# An antibody Fv against a Pseudomonadales thioredoxin

The starting design is an antibody Fv that sits on its target, a thiol-disulfide isomerase or thioredoxin from Pseudomonadales, mainly through its heavy-chain loops. All structures and outcomes described here are computed predictions, not laboratory measurements.

Target: MLNIWATWCLPCREEMPTLDSLQAQLGGEQFEVVALSVDHAGISVVEKFYRKTGIQHLRQYIDPSTLATSTLGIEGVPTTLLIDHNGREIGRLVGAAEWDSPAMMDLMTRAIDGIRN

Starting design: VH: QVQLVQSGAEVKKPGSSVKVSCKASGGKLEFFLISWVRQAPGQGLEWMGWIMADDGKTNYAQKFQGRVIITADESSNTAYMELNSLKSEDTAVYYCAKIKHGYGLGDRKPGNMYMAIWGQGTMVTVSS VL: DIVLTQTPLSLPVSLGDQASISCRSSQSLLNSNGNNLLHWYLQKPGQSPKLLIYKASNRASGVPDRFSGSGSGTDFTLKISRVEAEDLGVYFCSQMSYDQPSTFGAGTKLELK

Binder residues carry H: or L: for the heavy or light chain, and target residues have no prefix. Numbering runs sequentially along each chain.

In CDR-H1, H:E30 forms a salt bridge with R13, H:F31 lies against R13 and E14, and H:F32 meets E14. H:D54 in CDR-H2 touches L10. In CDR-H3, H:K98 pairs with E14, while H:H101, H:L105 and H:R108 rest on P11, G76 and W8, respectively. H:Y103 covers W8, C9 and P11 and shares a backbone hydrogen bond with V77.

Each mutant is built on and compared with the template, the best design so far.

## CDR-H1 and the middle of CDR-H3

What does H:F32->Y + H:G102->K + H:G104->R do?

Predicted binding is far weaker. In the template, H:F32 meets E14, H:G102 grazes P11 and V77, and H:G104 skims W8, E75 and G76. Two long, positive side chains may fit poorly here, but the mutant has no reliable structure to confirm this.

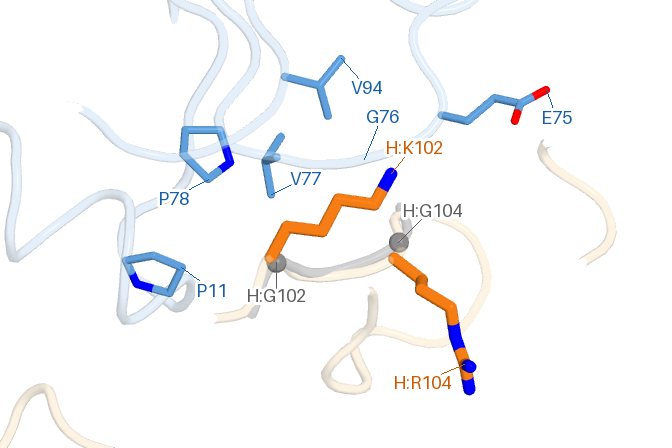
H:G102->K and H:G104->R near P11, E75, G76 and V77, with old side chains in gray, new ones in orange and target residues in blue. Dashes in these pictures mark polar contacts in a single prediction; a bond that most other predictions lack is treated as absent in the text.

How does H:K100->R + H:Y103->S fare?

It ranks lower. H:K100 only brushes A96, whereas H:Y103 spreads over W8, C9 and P11. Losing the ring without compensation may be costly, although the mutant's placement is uncertain and neither edit is isolated.

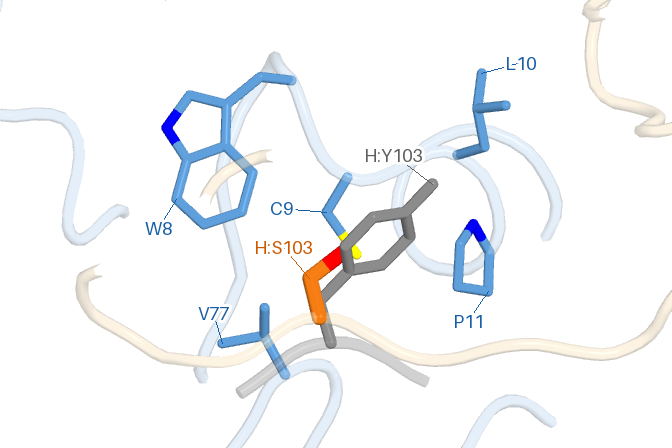
H:Y103->S beside W8, C9, P11 and V77.

What about H:Y103->R alone?

The edit is predicted to be severely damaging, and no dependable pose emerges. A flexible, charged side chain probably suits the largely nonpolar W8, C9 and P11 patch less well than tyrosine does.

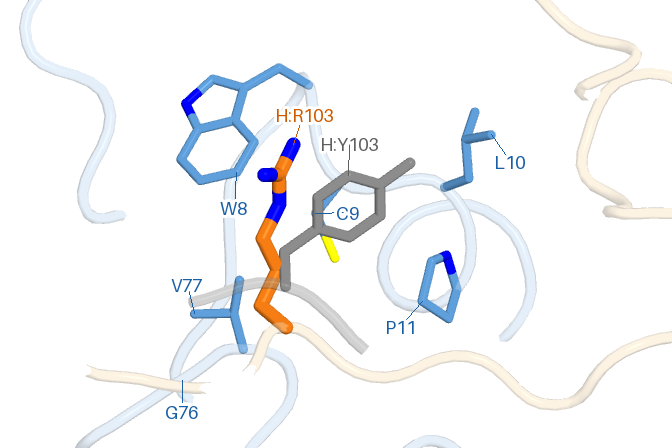
H:Y103->R laid onto the template's pose, near W8, C9 and P11.

What follows from H:E30->F + H:F31->W + H:H101->W?

Predicted affinity is much lower. Phenylalanine cannot keep the salt bridge to R13, and the tryptophans add bulk where smaller rings meet R13, E14 and P11. Either change could matter, but the new contacts cannot be trusted.

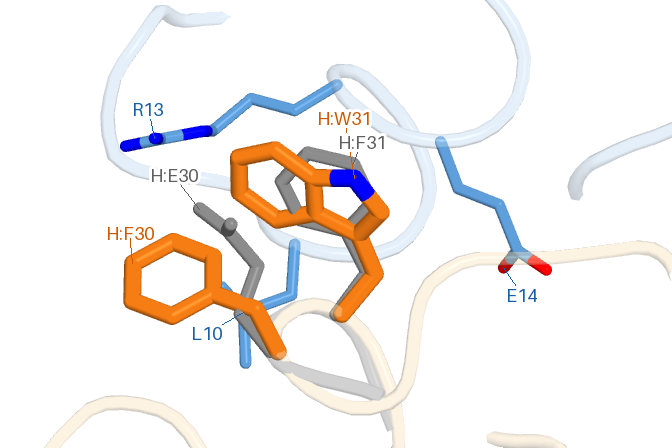
H:E30->F and H:F31->W laid onto the template's pose, near L10, R13 and E14.

How does H:F31->W + H:G104->L + L:N33->G compare?

It is predicted to be tolerated, ranking about level, so the template stays. H:W31 keeps R13 and E14 and reaches T53. H:L104 only skims E75 and G76, and position L:33 in CDR-L1 remains marginal to E75. H:L105 gains contact with V77 and a backbone hydrogen bond to E75, yet these additions bring no net benefit.

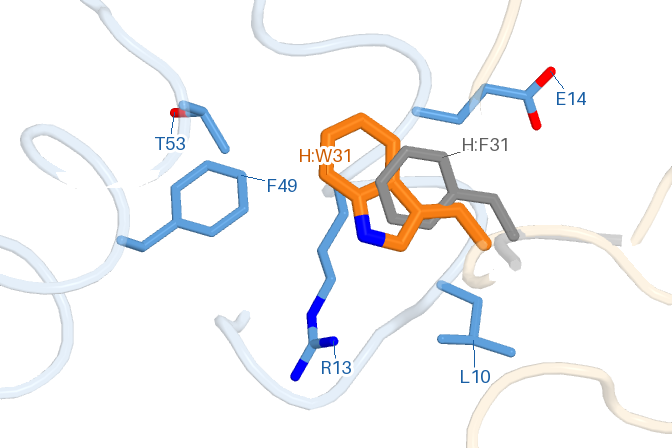
H:F31->W among R13, E14, F49 and T53.

## Around target W8, L10 and E14

What is the effect of H:F32->D + H:D54->E?

The pair is predicted to destabilize the complex greatly, leaving no clear pose. Aspartate replaces a ring that lies on E14 and may repel that acidic residue. Glutamate also lengthens the side chain that meets L10.

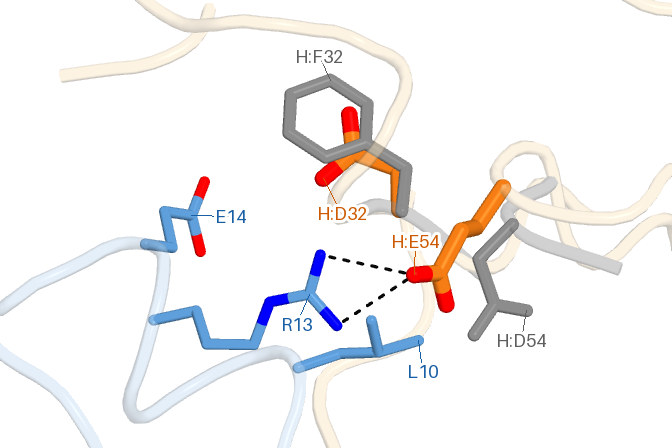
H:F32->D and H:D54->E near L10, R13 and E14.

Where does H:G104->Y + H:N112->D rank?

It ranks far lower. Of these CDR-H3 residues, H:G104 makes only glancing contact and H:N112 has no lasting target partner. With the mutant's pose unresolved, the contacts do not explain the loss.

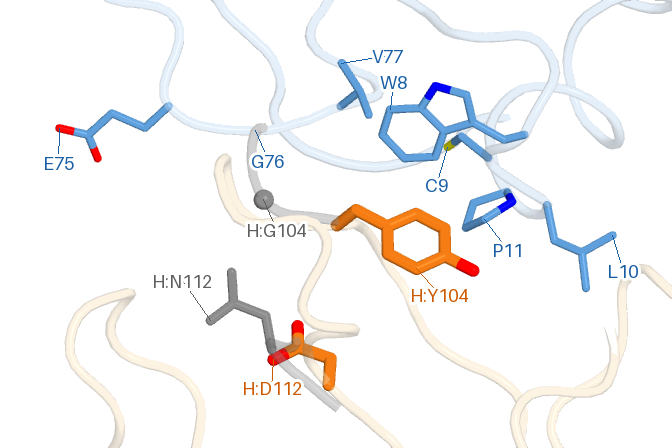
H:G104->Y and H:N112->D with W8, E75, G76 and V77.

What happens with H:F31->L + H:D54->G + H:Y103->F?

Predicted binding is much weaker. The edits remove a ring from R13 and E14, a side chain from L10, and the hydroxyl from the ring covering W8, C9 and P11. No reliable pose shows which loss matters.

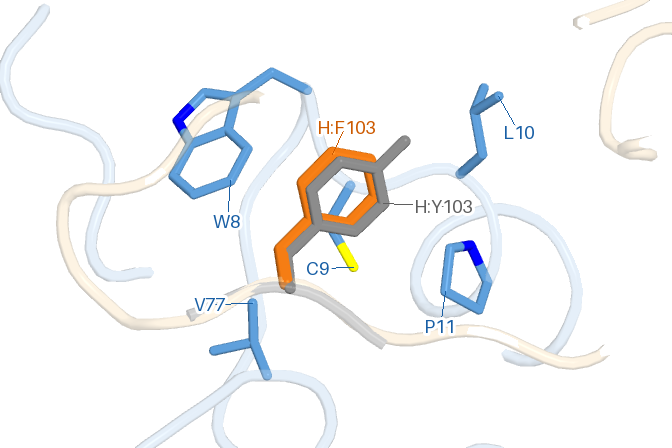
H:Y103->F next to W8, C9 and P11.

And H:Y103->L by itself?

Predicted affinity is lower, and the pose is uncertain. Leucine is nonpolar but branched, so it may cover W8, C9 and P11 less well than a flat ring. Hydrophobicity alone seems insufficient.

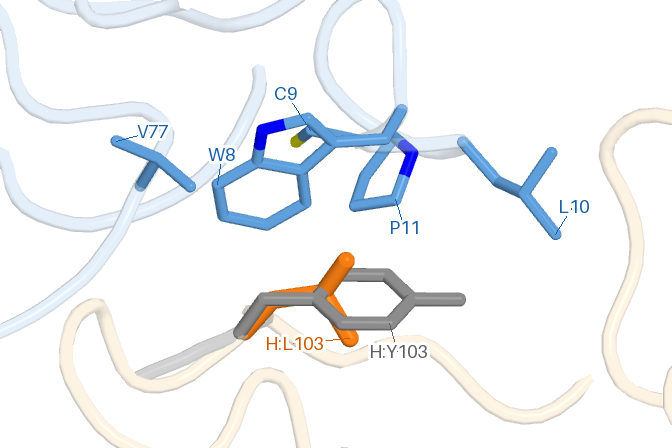
H:Y103->L with W8, C9, P11 and V77.

## CDR-H3 and CDR-L1 along target E75 to V77

How does H:K28->R + H:Y103->S + H:G111->Y fare?

It ranks higher and becomes the template. H:S103 gives up W8 and P11 but keeps C9 and the backbone bond to V77, which needs no ring. In CDR-H3, H:Y111 now lies on G76, where glycine had no stable contact, and H:L105 gains V77 and a backbone bond to E75. Position H:28 in CDR-H1 has no steady partner before or after. A closer fit along this target loop may offset the lost ring, though no single edit can take the credit.

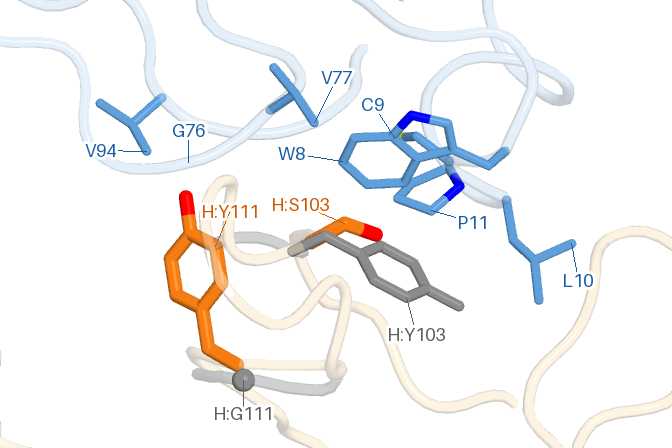
H:Y103->S and H:G111->Y near W8, C9, G76 and V77.

What does H:R108->Y + L:N33->G do?

The combination is predicted to be highly damaging. In the template, H:R108 leans on W8, and L:N33 now touches and hydrogen-bonds to E75. Glycine has no side chain to offer E75, and tyrosine may fit W8 differently, but the mutant cannot be placed reliably.

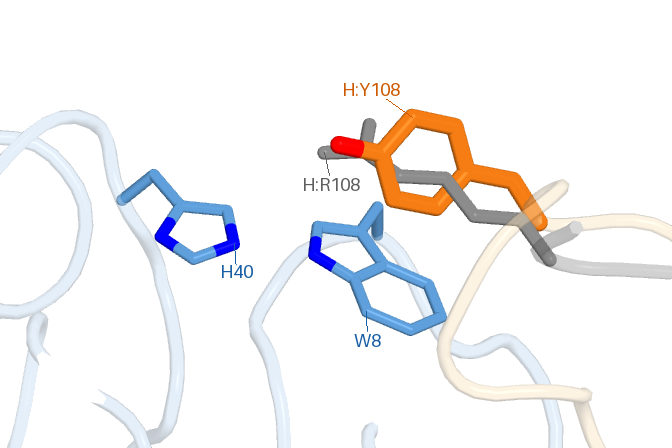
H:R108->Y beside W8 and H40.

What comes of H:G106->K?

It is predicted to be advantageous and is carried forward. Neither residue at this CDR-H3 position holds a target contact, and the salt bridge from H:E30 to R13 is lost. The contacts leave the gain unexplained.

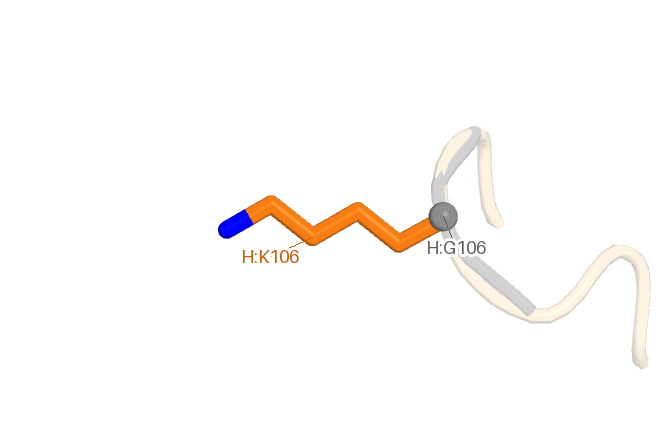
H:G106->K, with no target residue close enough to draw.

How does H:G104->S + L:N33->Y compare?

Predicted binding is stronger, and both edits join the template. H:S104 skims W8, E75 and G76 as glycine did, L:Y33 keeps the contact with E75, and H:L105 gains W8. The ring may offer E75 a broader surface, or serine may steady the loop.

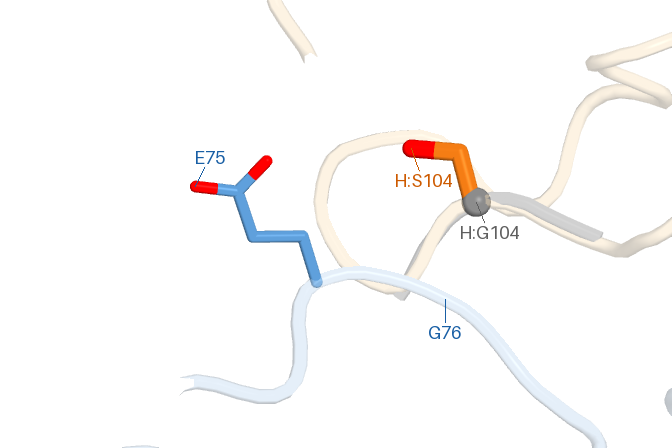
H:G104->S near E75 and G76.

## Target V94 and the patch between W8 and I74

What follows from H:K100->R + H:G102->L?

The pair is predicted to stabilize the complex and is kept. H:R100 preserves the hydrogen bond that lysine now makes to the A96 backbone. H:L102 settles against V94, whereas glycine only grazed P11 and V77. Elsewhere, H:E30 gains salt bridges to R13 and K52, while H:L105 leaves G76. The nonpolar match with V94 plausibly contributes, though it is not tested alone.

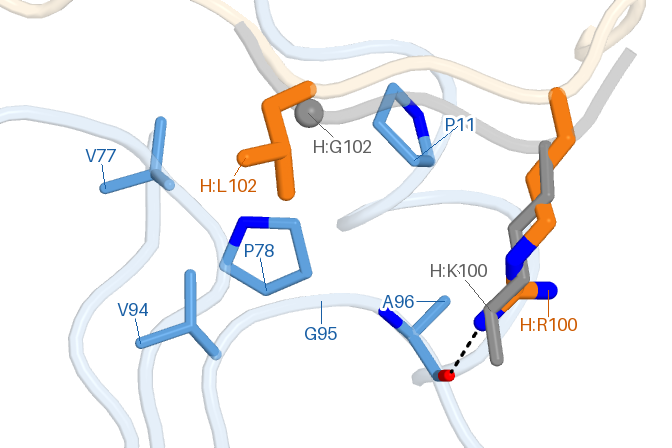
H:K100->R and H:G102->L near P11, V77, V94 and A96.

Where does H:L105->G + L:Y33->H rank?

It ranks much lower, and the template stays. H:L105 nestles among W8, T69, I74, E75 and V77, but glycine only brushes W8 and E75 and loses the backbone bond to E75. Since L:H33 still meets E75, the missing leucine is the likelier cause.

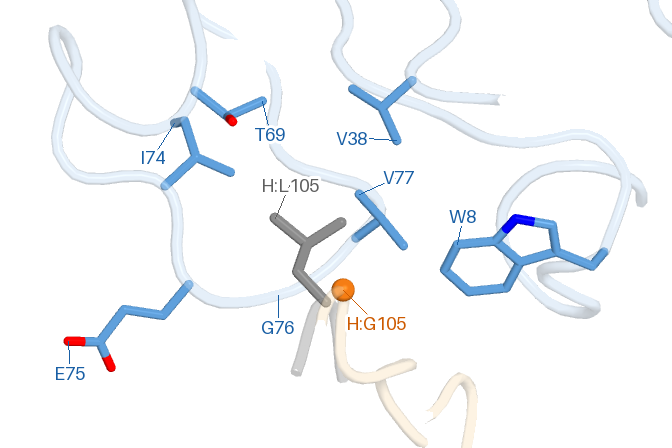
H:L105->G among W8, T69, I74, E75 and V77.

## What this target wants from a binder

The best design carries H:K28->R + H:K100->R + H:G102->L + H:Y103->S + H:G104->S + H:G106->K + H:G111->Y + L:N33->Y. It ranks far higher than the start, with a confidently modelled interface.

Best design: VH: QVQLVQSGAEVKKPGSSVKVSCKASGGRLEFFLISWVRQAPGQGLEWMGWIMADDGKTNYAQKFQGRVIITADESSNTAYMELNSLKSEDTAVYYCAKIRHLSSLKDRKPYNMYMAIWGQGTMVTVSS VL: DIVLTQTPLSLPVSLGDQASISCRSSQSLLNSYGNNLLHWYLQKPGQSPKLLIYKASNRASGVPDRFSGSGSGTDFTLKISRVEAEDLGVYFCSQMSYDQPSTFGAGTKLELK

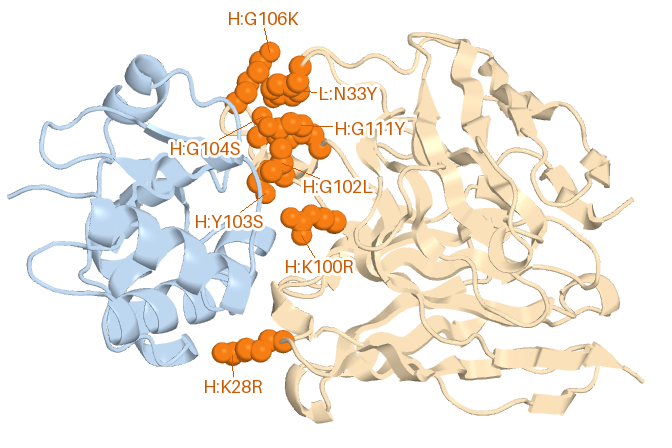
The whole final complex, with the target in pale blue, the binder in pale orange and side chains that differ from the start as orange spheres.

The predictions favor a CDR-H3 that hydrogen-bonds to the target's backbone, through H:S103 to V77, H:L105 to E75 and H:R100 to A96. Around these bonds they favor leucines at H:105, between W8 and I74, and at H:102, against V94, with tyrosines at H:111 on G76 and L:33 on E75. Most of these preferences come from combined edits. Only lysine at H:106 is shown to help by itself, and serine at H:103 is favored only alongside H:R28 and H:Y111.

The modelled interface also keeps complementary charges, with H:E30 facing R13 and K52 and H:K98 facing E14. Rings at H:31 and H:32 cover E14, while H:D54, H:H101 and H:R108 meet L10, P11 and W8.

The predictions argue against swapping H:Y103 for arginine or leucine alone. They also disfavor the combinations that put an acid at H:32, remove the acid at H:30, replace H:R108 or strip H:L105 of its side chain.